Nanobody mutations against a GGDEF domain-containing protein

The target, a GGDEF domain-containing protein from a Gammaproteobacteria bacterium: MIRPAVARNRIGPLLDQLIIQLNGEGSATQAAWFRRIRRSLDSAHDDFEVLIPIQALSTTQAVGFCFSEDADVLINRILEKAAELAAEFEFDQSSERLKH

The starting nanobody: DVQLVESGGGLVQAGGSLRLSCAASGFTGNTRSVYWGRQAPGKGREWVSGINVRQGFIAYASSVKGRFTISRDNAKNTLYLQMNNLKPEDTALYYCVKRTDLDDDDDDDDNYIDYWGQGTQVTVSS

Predicted starting complex, target first:
Amino acid sequence: MIRPAVARNRIGPLLDQLIIQLNGEGSATQAAWFRRIRRSLDSAHDDFEVLIPIQALSTTQAVGFCFSEDADVLINRILEKAAELAAEFEFDQSSERLKH
Amino acid sequence: DVQLVESGGGLVQAGGSLRLSCAASGFTGNTRSVYWGRQAPGKGREWVSGINVRQGFIAYASSVKGRFTISRDNAKNTLYLQMNNLKPEDTALYYCVKRTDLDDDDDDDDNYIDYWGQGTQVTVSS
Repeated sequence: MIRPAVARNRIGPLLDQLIIQLNGEGSATQAAWFRRIRRSLDSAHDDFEVLIPIQALSTTQAVGFCFSEDADVLINRILEKAAELAAEFEFDQSSERLKH
Repeated sequence: DVQLVESGGGLVQAGGSLRLSCAASGFTGNTRSVYWGRQAPGKGREWVSGINVRQGFIAYASSVKGRFTISRDNAKNTLYLQMNNLKPEDTALYYCVKRTDLDDDDDDDDNYIDYWGQGTQVTVSS
């Protein structure tokens, strides 16, 4: 039920690593975008607030940024974990229809 | 003093559109997030769409993504939900929720309170 801590543990370190990688490459605009997502993830208190940064991540490829091969590896790992968390949210929402 | 009032519900045929509004009054600062939820007859509450106010990100439940659009007018302190291509399964009482920080701000993520509107009924006939 407490998904914010799980999401932070699964995605947080990878986001930190990606931000460091992007800053090292001089991709400050891309780094800032992921830093906004990192902040949203850190301030999330429940399932729906966690879903917000998770869905922001899913738009990464549509935003039009170009990424290095090293950054793409991290991004792909992050997106895989984000998809797993989104699926868990949909399951939990079905359970909430029973008024918990 | 603090009030959330939804409007814009009604009866509509499948495939139709509605625009819901949630007017907030009596609030001062410190909004974390705002969202729409819904509750169908005899069922639990379902989260529909929300906005993270500080970071500006928006999310949707998969059941409404691509059909519903959430937006906010800061000047009017009003939250909107544009609902297109409505389906009978969208029939529910729709309500808005505003999550506010208690006291001090972002140092205490557990120190918040949710304010709930009364809801507005949306009925989609087949």

The site is largely helical. It has a hydrophobic patch around target F48, L51 and I52, flanked by H45 and the acidic D46 and E49 on one side and by R36, I37 and S40 on the other. All complexes here are models, and every binding outcome is predicted from them rather than measured.

Each design mutates the parent, meaning the best nanobody so far. Numbering is sequential along each chain, with no antibody scheme.

1. Problem: Binder S33 in CDR1 hydrogen-bonds to target E49, and R99 in CDR3 forms salt bridges with target D46 and E49. What does S33->G + R99->E do? Solution: Predicted affinity is lower, and the model finds no reliable pose. Losing a hydroxyl and putting an acid beside two acids could both contribute. The parent stays.

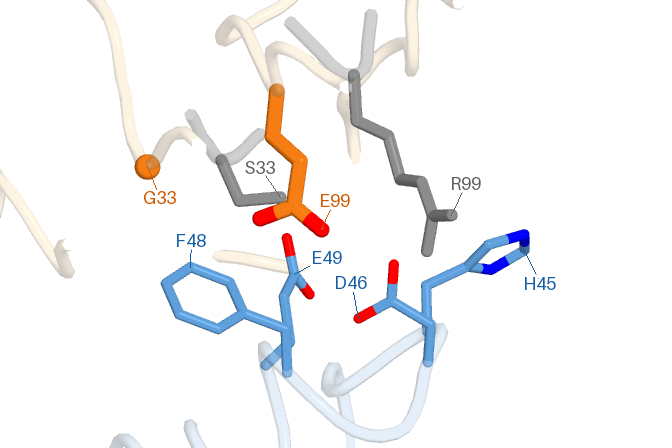
S33->G + R99->E near target H45, D46, F48 and E49, with old side chains gray, new ones orange and target residues blue. The close-ups each come from a single predicted structure, whose polar contacts are dashed; the text counts only contacts that most of the models share.

2. Problem: Binder A59 in CDR2 rests against target I52 and Q55. How does A59->F fare? Solution: It is predicted to be harmful and is dropped. The binding geometry becomes uncertain, perhaps because a phenyl ring needs more room than this spot offers.

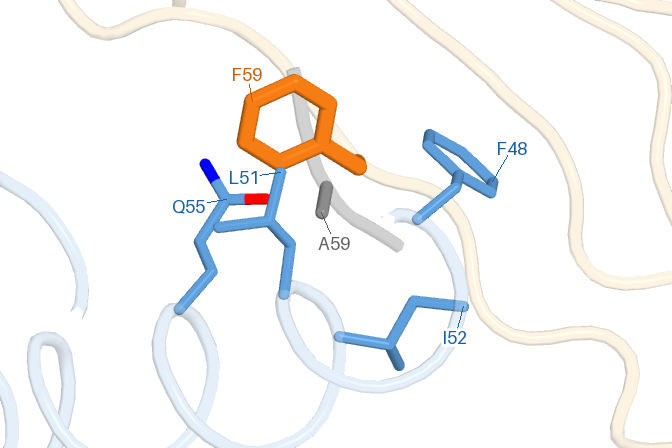
A59->F with target F48, L51, I52 and Q55.

3. Problem: Binder F57 in CDR2 lies against target R36, I37, S40 and A56. What follows from F57->L? Solution: This design is predicted to bind more weakly, so the parent stands. Leucine is also hydrophobic, and without a dependable pose the cause is unclear.

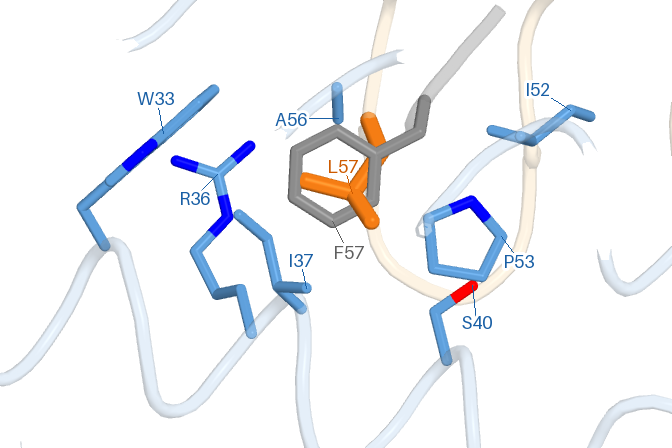
F57->L among target W33, R36, I37, S40, I52 and A56.

4. Problem: Binder R32 in CDR1 touches target H45 and hydrogen-bonds to it. What is the effect of R32->T? Solution: Predicted affinity rises, and this design becomes the parent. T32 hydrogen-bonds to target E49, binder F57 gains contact with target W33, and binder D109 eases away from H45. The short hydroxyl side chain may let the nanobody sit more comfortably.

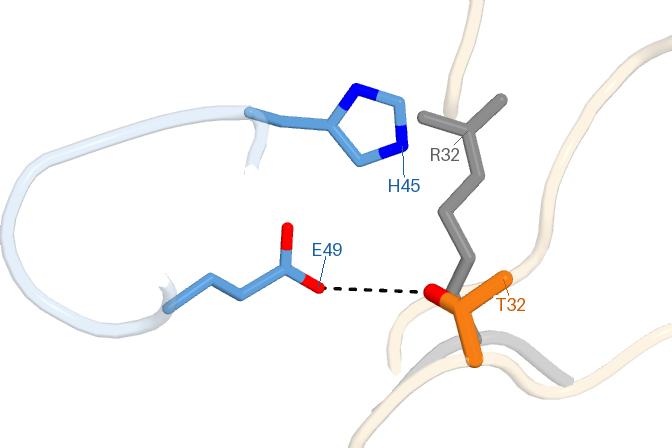
R32->T beside target H45 and E49.

5. Problem: Binder F57 now touches target W33, R36, I37, S40, I52 and A56, while its neighbor I58 only grazes target I52 and Q55. What about F57->L + I58->V? Solution: Predicted affinity is higher, and both mutations are carried forward. L57 keeps W33, R36, I37 and A56, and V58 remains peripheral. The contacts do not explain the gain. Given design 3, leucine's value seems to depend on context, such as T32.

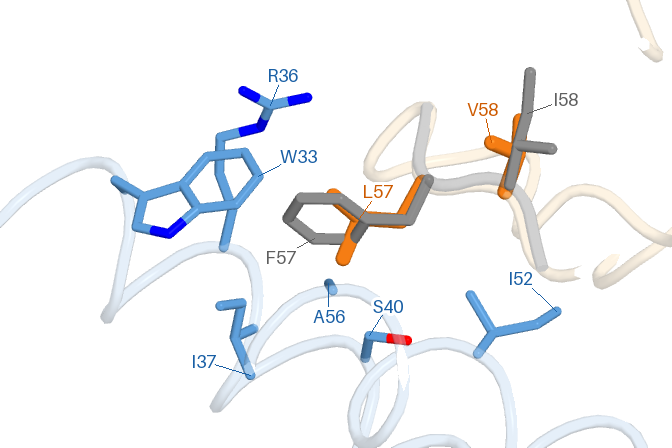
F57->L + I58->V with target W33, R36, I37, S40, I52 and A56.

6. Problem: Binder D109 in CDR3 is only just in contact with target H45. Does D109->N matter? Solution: Predicted affinity is about the same, and the parent is kept. N109 makes a backbone hydrogen bond to H45, and binder R45 reaches target L98. The negative charge at 109 appears dispensable.

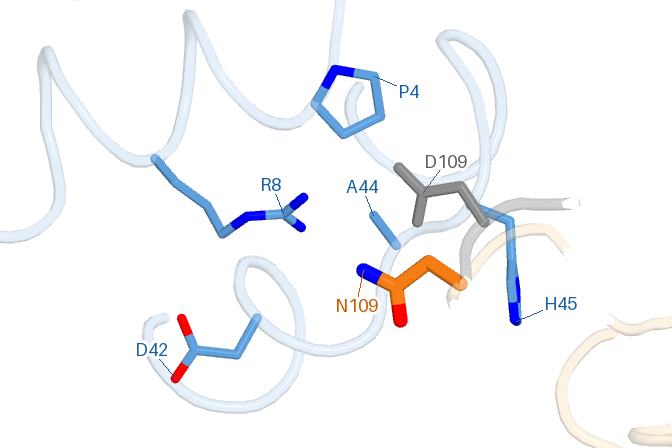
D109->N near target P4, R8, D42, A44 and H45.

7. Problem: Binder V58 brushes target I52 and Q55. What happens with V58->I? Solution: It is predicted to be harmless but no better, so V58 stays. Isoleucine makes the same faint contacts. This suggests that L57 supplies the gain in design 5.

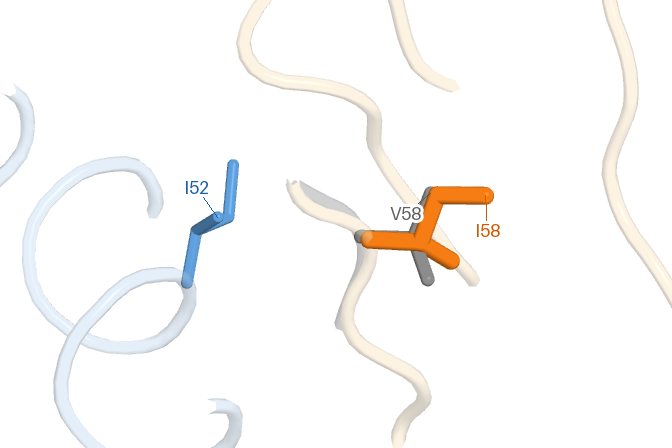
V58->I near target I52.

8. Problem: Binder Y35 in CDR1 leans on target F48. How does the target respond to Y35->D? Solution: Predicted affinity falls sharply, no convincing pose emerges, and the mutation is discarded. Aspartate is probably too short to cover F48, and it brings negative charge close to target D46 and E49.

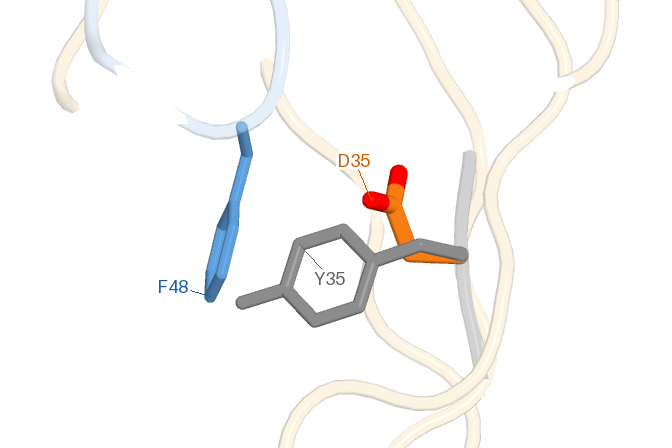
Y35->D, laid onto the parent's pose, with target F48.

9. Problem: In this parent, binder R99 forms a salt bridge with target D46. What does R99->Q change? Solution: The design is predicted to bind much more weakly and is set aside. Its pose is unresolved. Glutamine can hydrogen-bond but is neutral and shorter, so arginine's charge and reach likely matter.

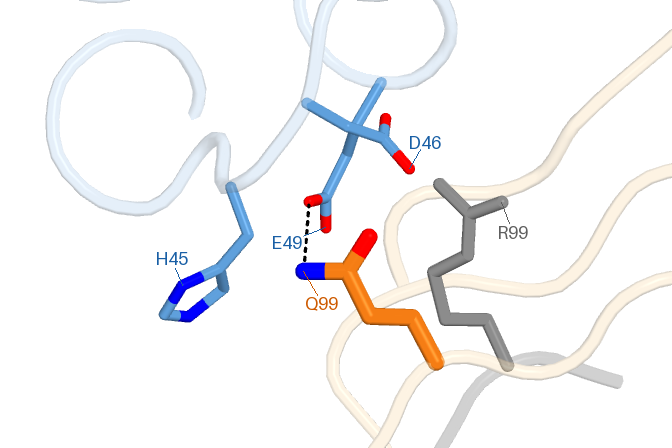
R99->Q beside target H45, D46 and E49.

10. Problem: Binder Q55 in CDR2 contacts target R36, R39 and S40, with a backbone hydrogen bond to R36. Binder Y112 in CDR3 rests on target H45. What comes of Q55->L + Y112->E? Solution: The pair is expected to hurt badly, gives no trustworthy pose and is dropped. Leucine may suit its polar surroundings poorly, or glutamate may be a poor substitute for a ring near the acidic patch. The two effects cannot be separated.

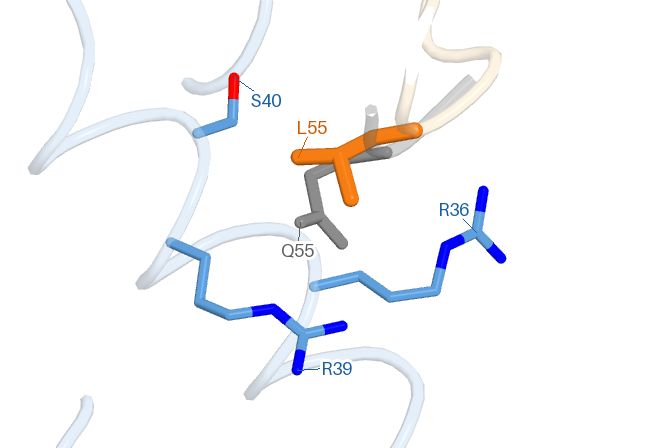
Q55->L with target R36, R39 and S40.

11. Problem: Binder A59 now sits against target L51, I52 and Q55, which leaves V58 at the margin, skimming the last two. How does V58->I + A59->I compare? Solution: Predicted affinity is far lower, so the parent remains. I59 keeps its contacts and adds target F48, while I58 stays marginal. Since V58->I alone is neutral, A59->I is the likely cause. As with phenylalanine, extra bulk may crowd a close fit.

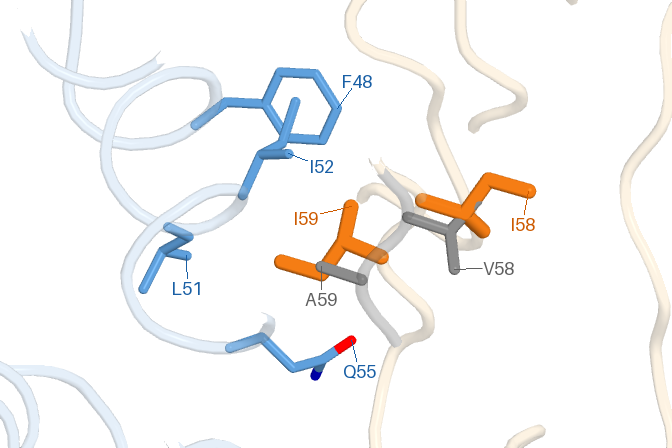
V58->I + A59->I with target F48, L51, I52 and Q55.

12. Problem: Binder R99 pairs with target D46, and D109 lightly touches target H45. Where does R99->I + D109->Q lead? Solution: Predicted affinity falls, and neither mutation is kept. I99 lies against target E49 with no salt bridge, and Q109 finds no lasting partner. The nanobody shifts, gaining framework contacts through R45 and W47 but losing the backbone hydrogen bond from its Y60 to target Q55. The missing charge is a plausible cause, though Q109 is untested alone.

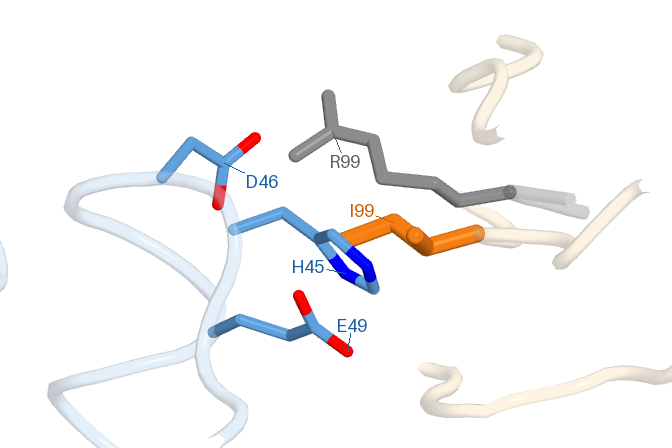
R99->I beside target H45, D46 and E49.

13. Problem: Binder N52 in CDR2 hydrogen-bonds to target S40 and touches target I52. What is the result of N52->T? Solution: It is predicted to be very harmful, and N52 stays. Threonine keeps I52 but loses the hydrogen bond. Binder L57 also loses target R36, although R99 gains target H45 and E49. Asparagine's amide probably reaches a partner that the shorter, branched threonine cannot.

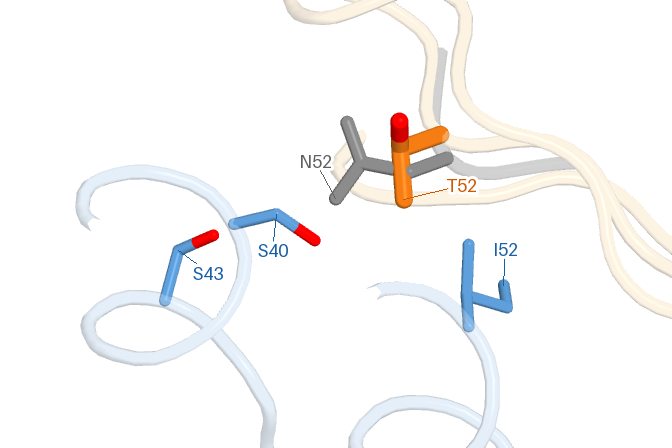
N52->T with target S40, S43 and I52.

14. Problem: Binder I51 in CDR2 scarcely meets target I52, while L57 contacts target W33, R36, I37 and A56. What does I51->L + L57->Y do? Solution: Predicted affinity is much lower, with no well-defined pose, and the parent holds. Tyrosine may be too large or polar here, or L51 may disturb the loop's shape.

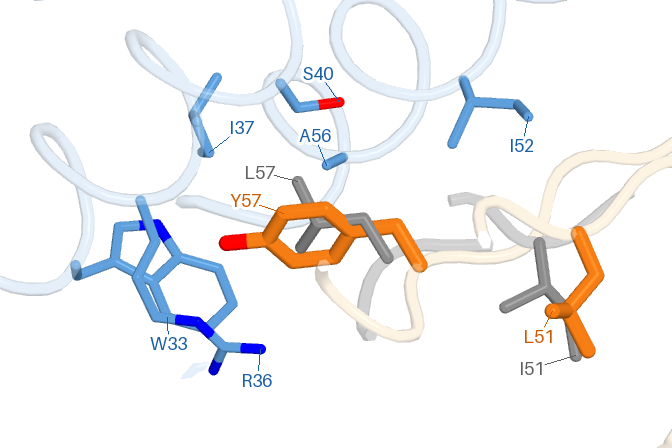
I51->L + L57->Y with target W33, R36, I37, S40, I52 and A56.

15. Problem: Binder S33 touches and hydrogen-bonds to target E49, and A59 meets target L51, I52 and Q55. How does S33->D + A59->P turn out? Solution: The design is predicted to bind far more weakly and is discarded. The model cannot place it with confidence. Aspartate could repel E49 and proline could distort the binder's strand, so either may be responsible.

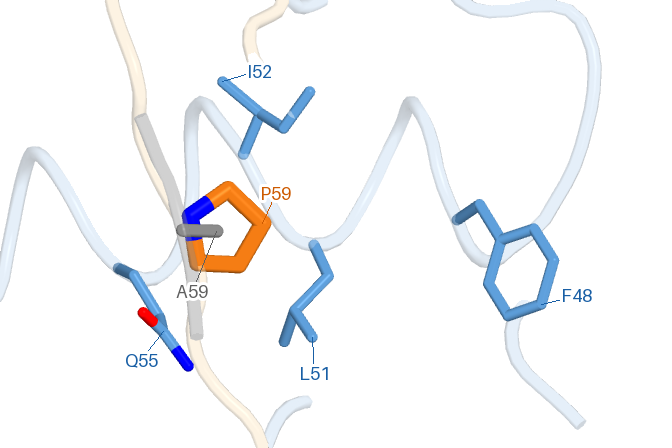
A59->P, laid onto the parent's pose, with target F48, L51, I52 and Q55.

16. Problem: Binder T32 touches target H45 and hydrogen-bonds to target E49, while L57 lies on target W33, R36, I37 and A56. What follows from T32->R + L57->F? Solution: The combination is expected to hurt, so T32 and L57 stay. R32 bonds to H45 in place of E49, F57 trades W33 for target S40, and binder G42 gains a backbone hydrogen bond to target H100. Restoring both starting residues agrees with designs 4 and 5, without showing which matters more.

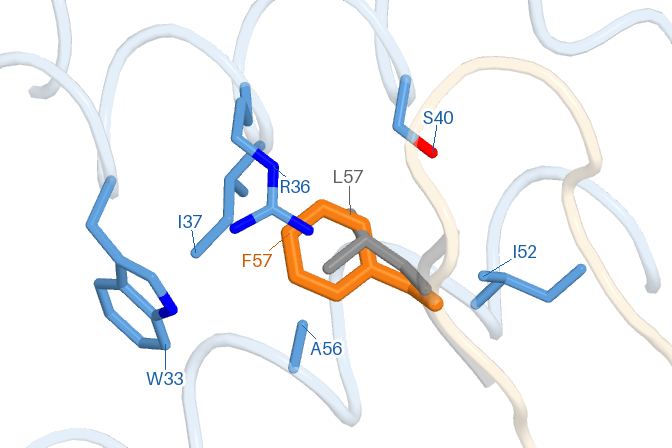
L57->F among target W33, R36, I37, S40, I52 and A56.

17. Problem: Binder Y35 lies against target F48. What is the effect of Y35->K? Solution: This design is predicted to bind more tightly and becomes the parent. K35 still touches F48 and forms salt bridges with target D46 and E49. Binder N52 now hydrogen-bonds to target S43, A59 reaches F48 and R99 reaches target H45, while T32 loses its hold on H45 and E49. Lysine's carbon chain likely stands in for the ring while its charged tip engages the acids, neither of which aspartate can do.

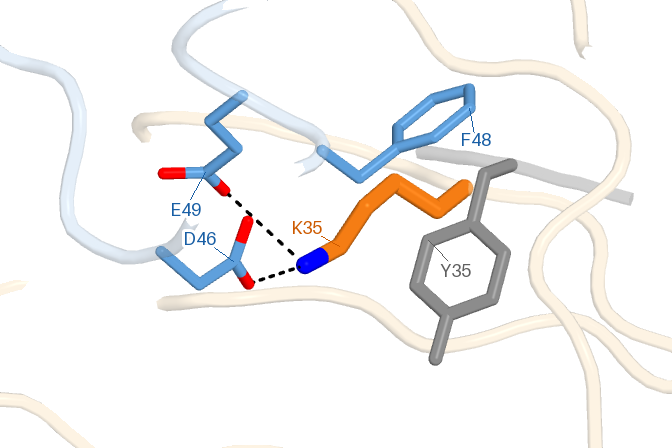
Y35->K with target D46, F48 and E49.

The best design overall carries R32->T + Y35->K + F57->L + I58->V. Its modeled interface is confident, and its predicted affinity is far higher than the starting nanobody's.

Its sequence: DVQLVESGGGLVQAGGSLRLSCAASGFTGNTTSVKWGRQAPGKGREWVSGINVRQGLVAYASSVKGRFTISRDNAKNTLYLQMNNLKPEDTALYYCVKRTDLDDDDDDDDNYIDYWGQGTQVTVSS

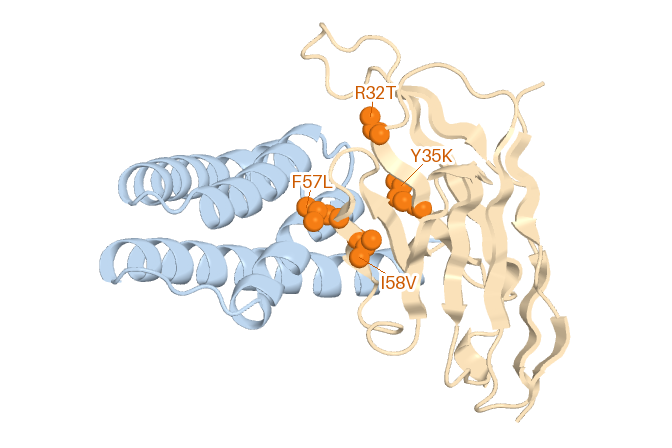
The final complex, with the target pale blue, the binder pale orange and side chains that differ from the start as orange spheres.

Against this target, the predictions favor long, positively charged side chains facing D46 and E49, supplied by binder K35 and R99, with the S33 hydroxyl alongside. Over the hydrophobic patch they favor a small residue at binder 59, next to framework W47. They prefer asparagine at binder 52, within reach of target S40 or S43. Leucine at binder 57 suits target W33, R36, I37 and A56, at least with threonine at binder 32.

Binder Q55 and Y112 also contact the target, although their separate importance is untested, and framework Y60 and S62 add hydrogen bonds to target Q55 and E90. Binder positions 58 and 109 tolerate the conservative swaps tried alone. The predictions argue against placing acids opposite the target's acidic pair, removing the charge at binder 99, swapping the amide at 52 for threonine, or adding bulk at 59.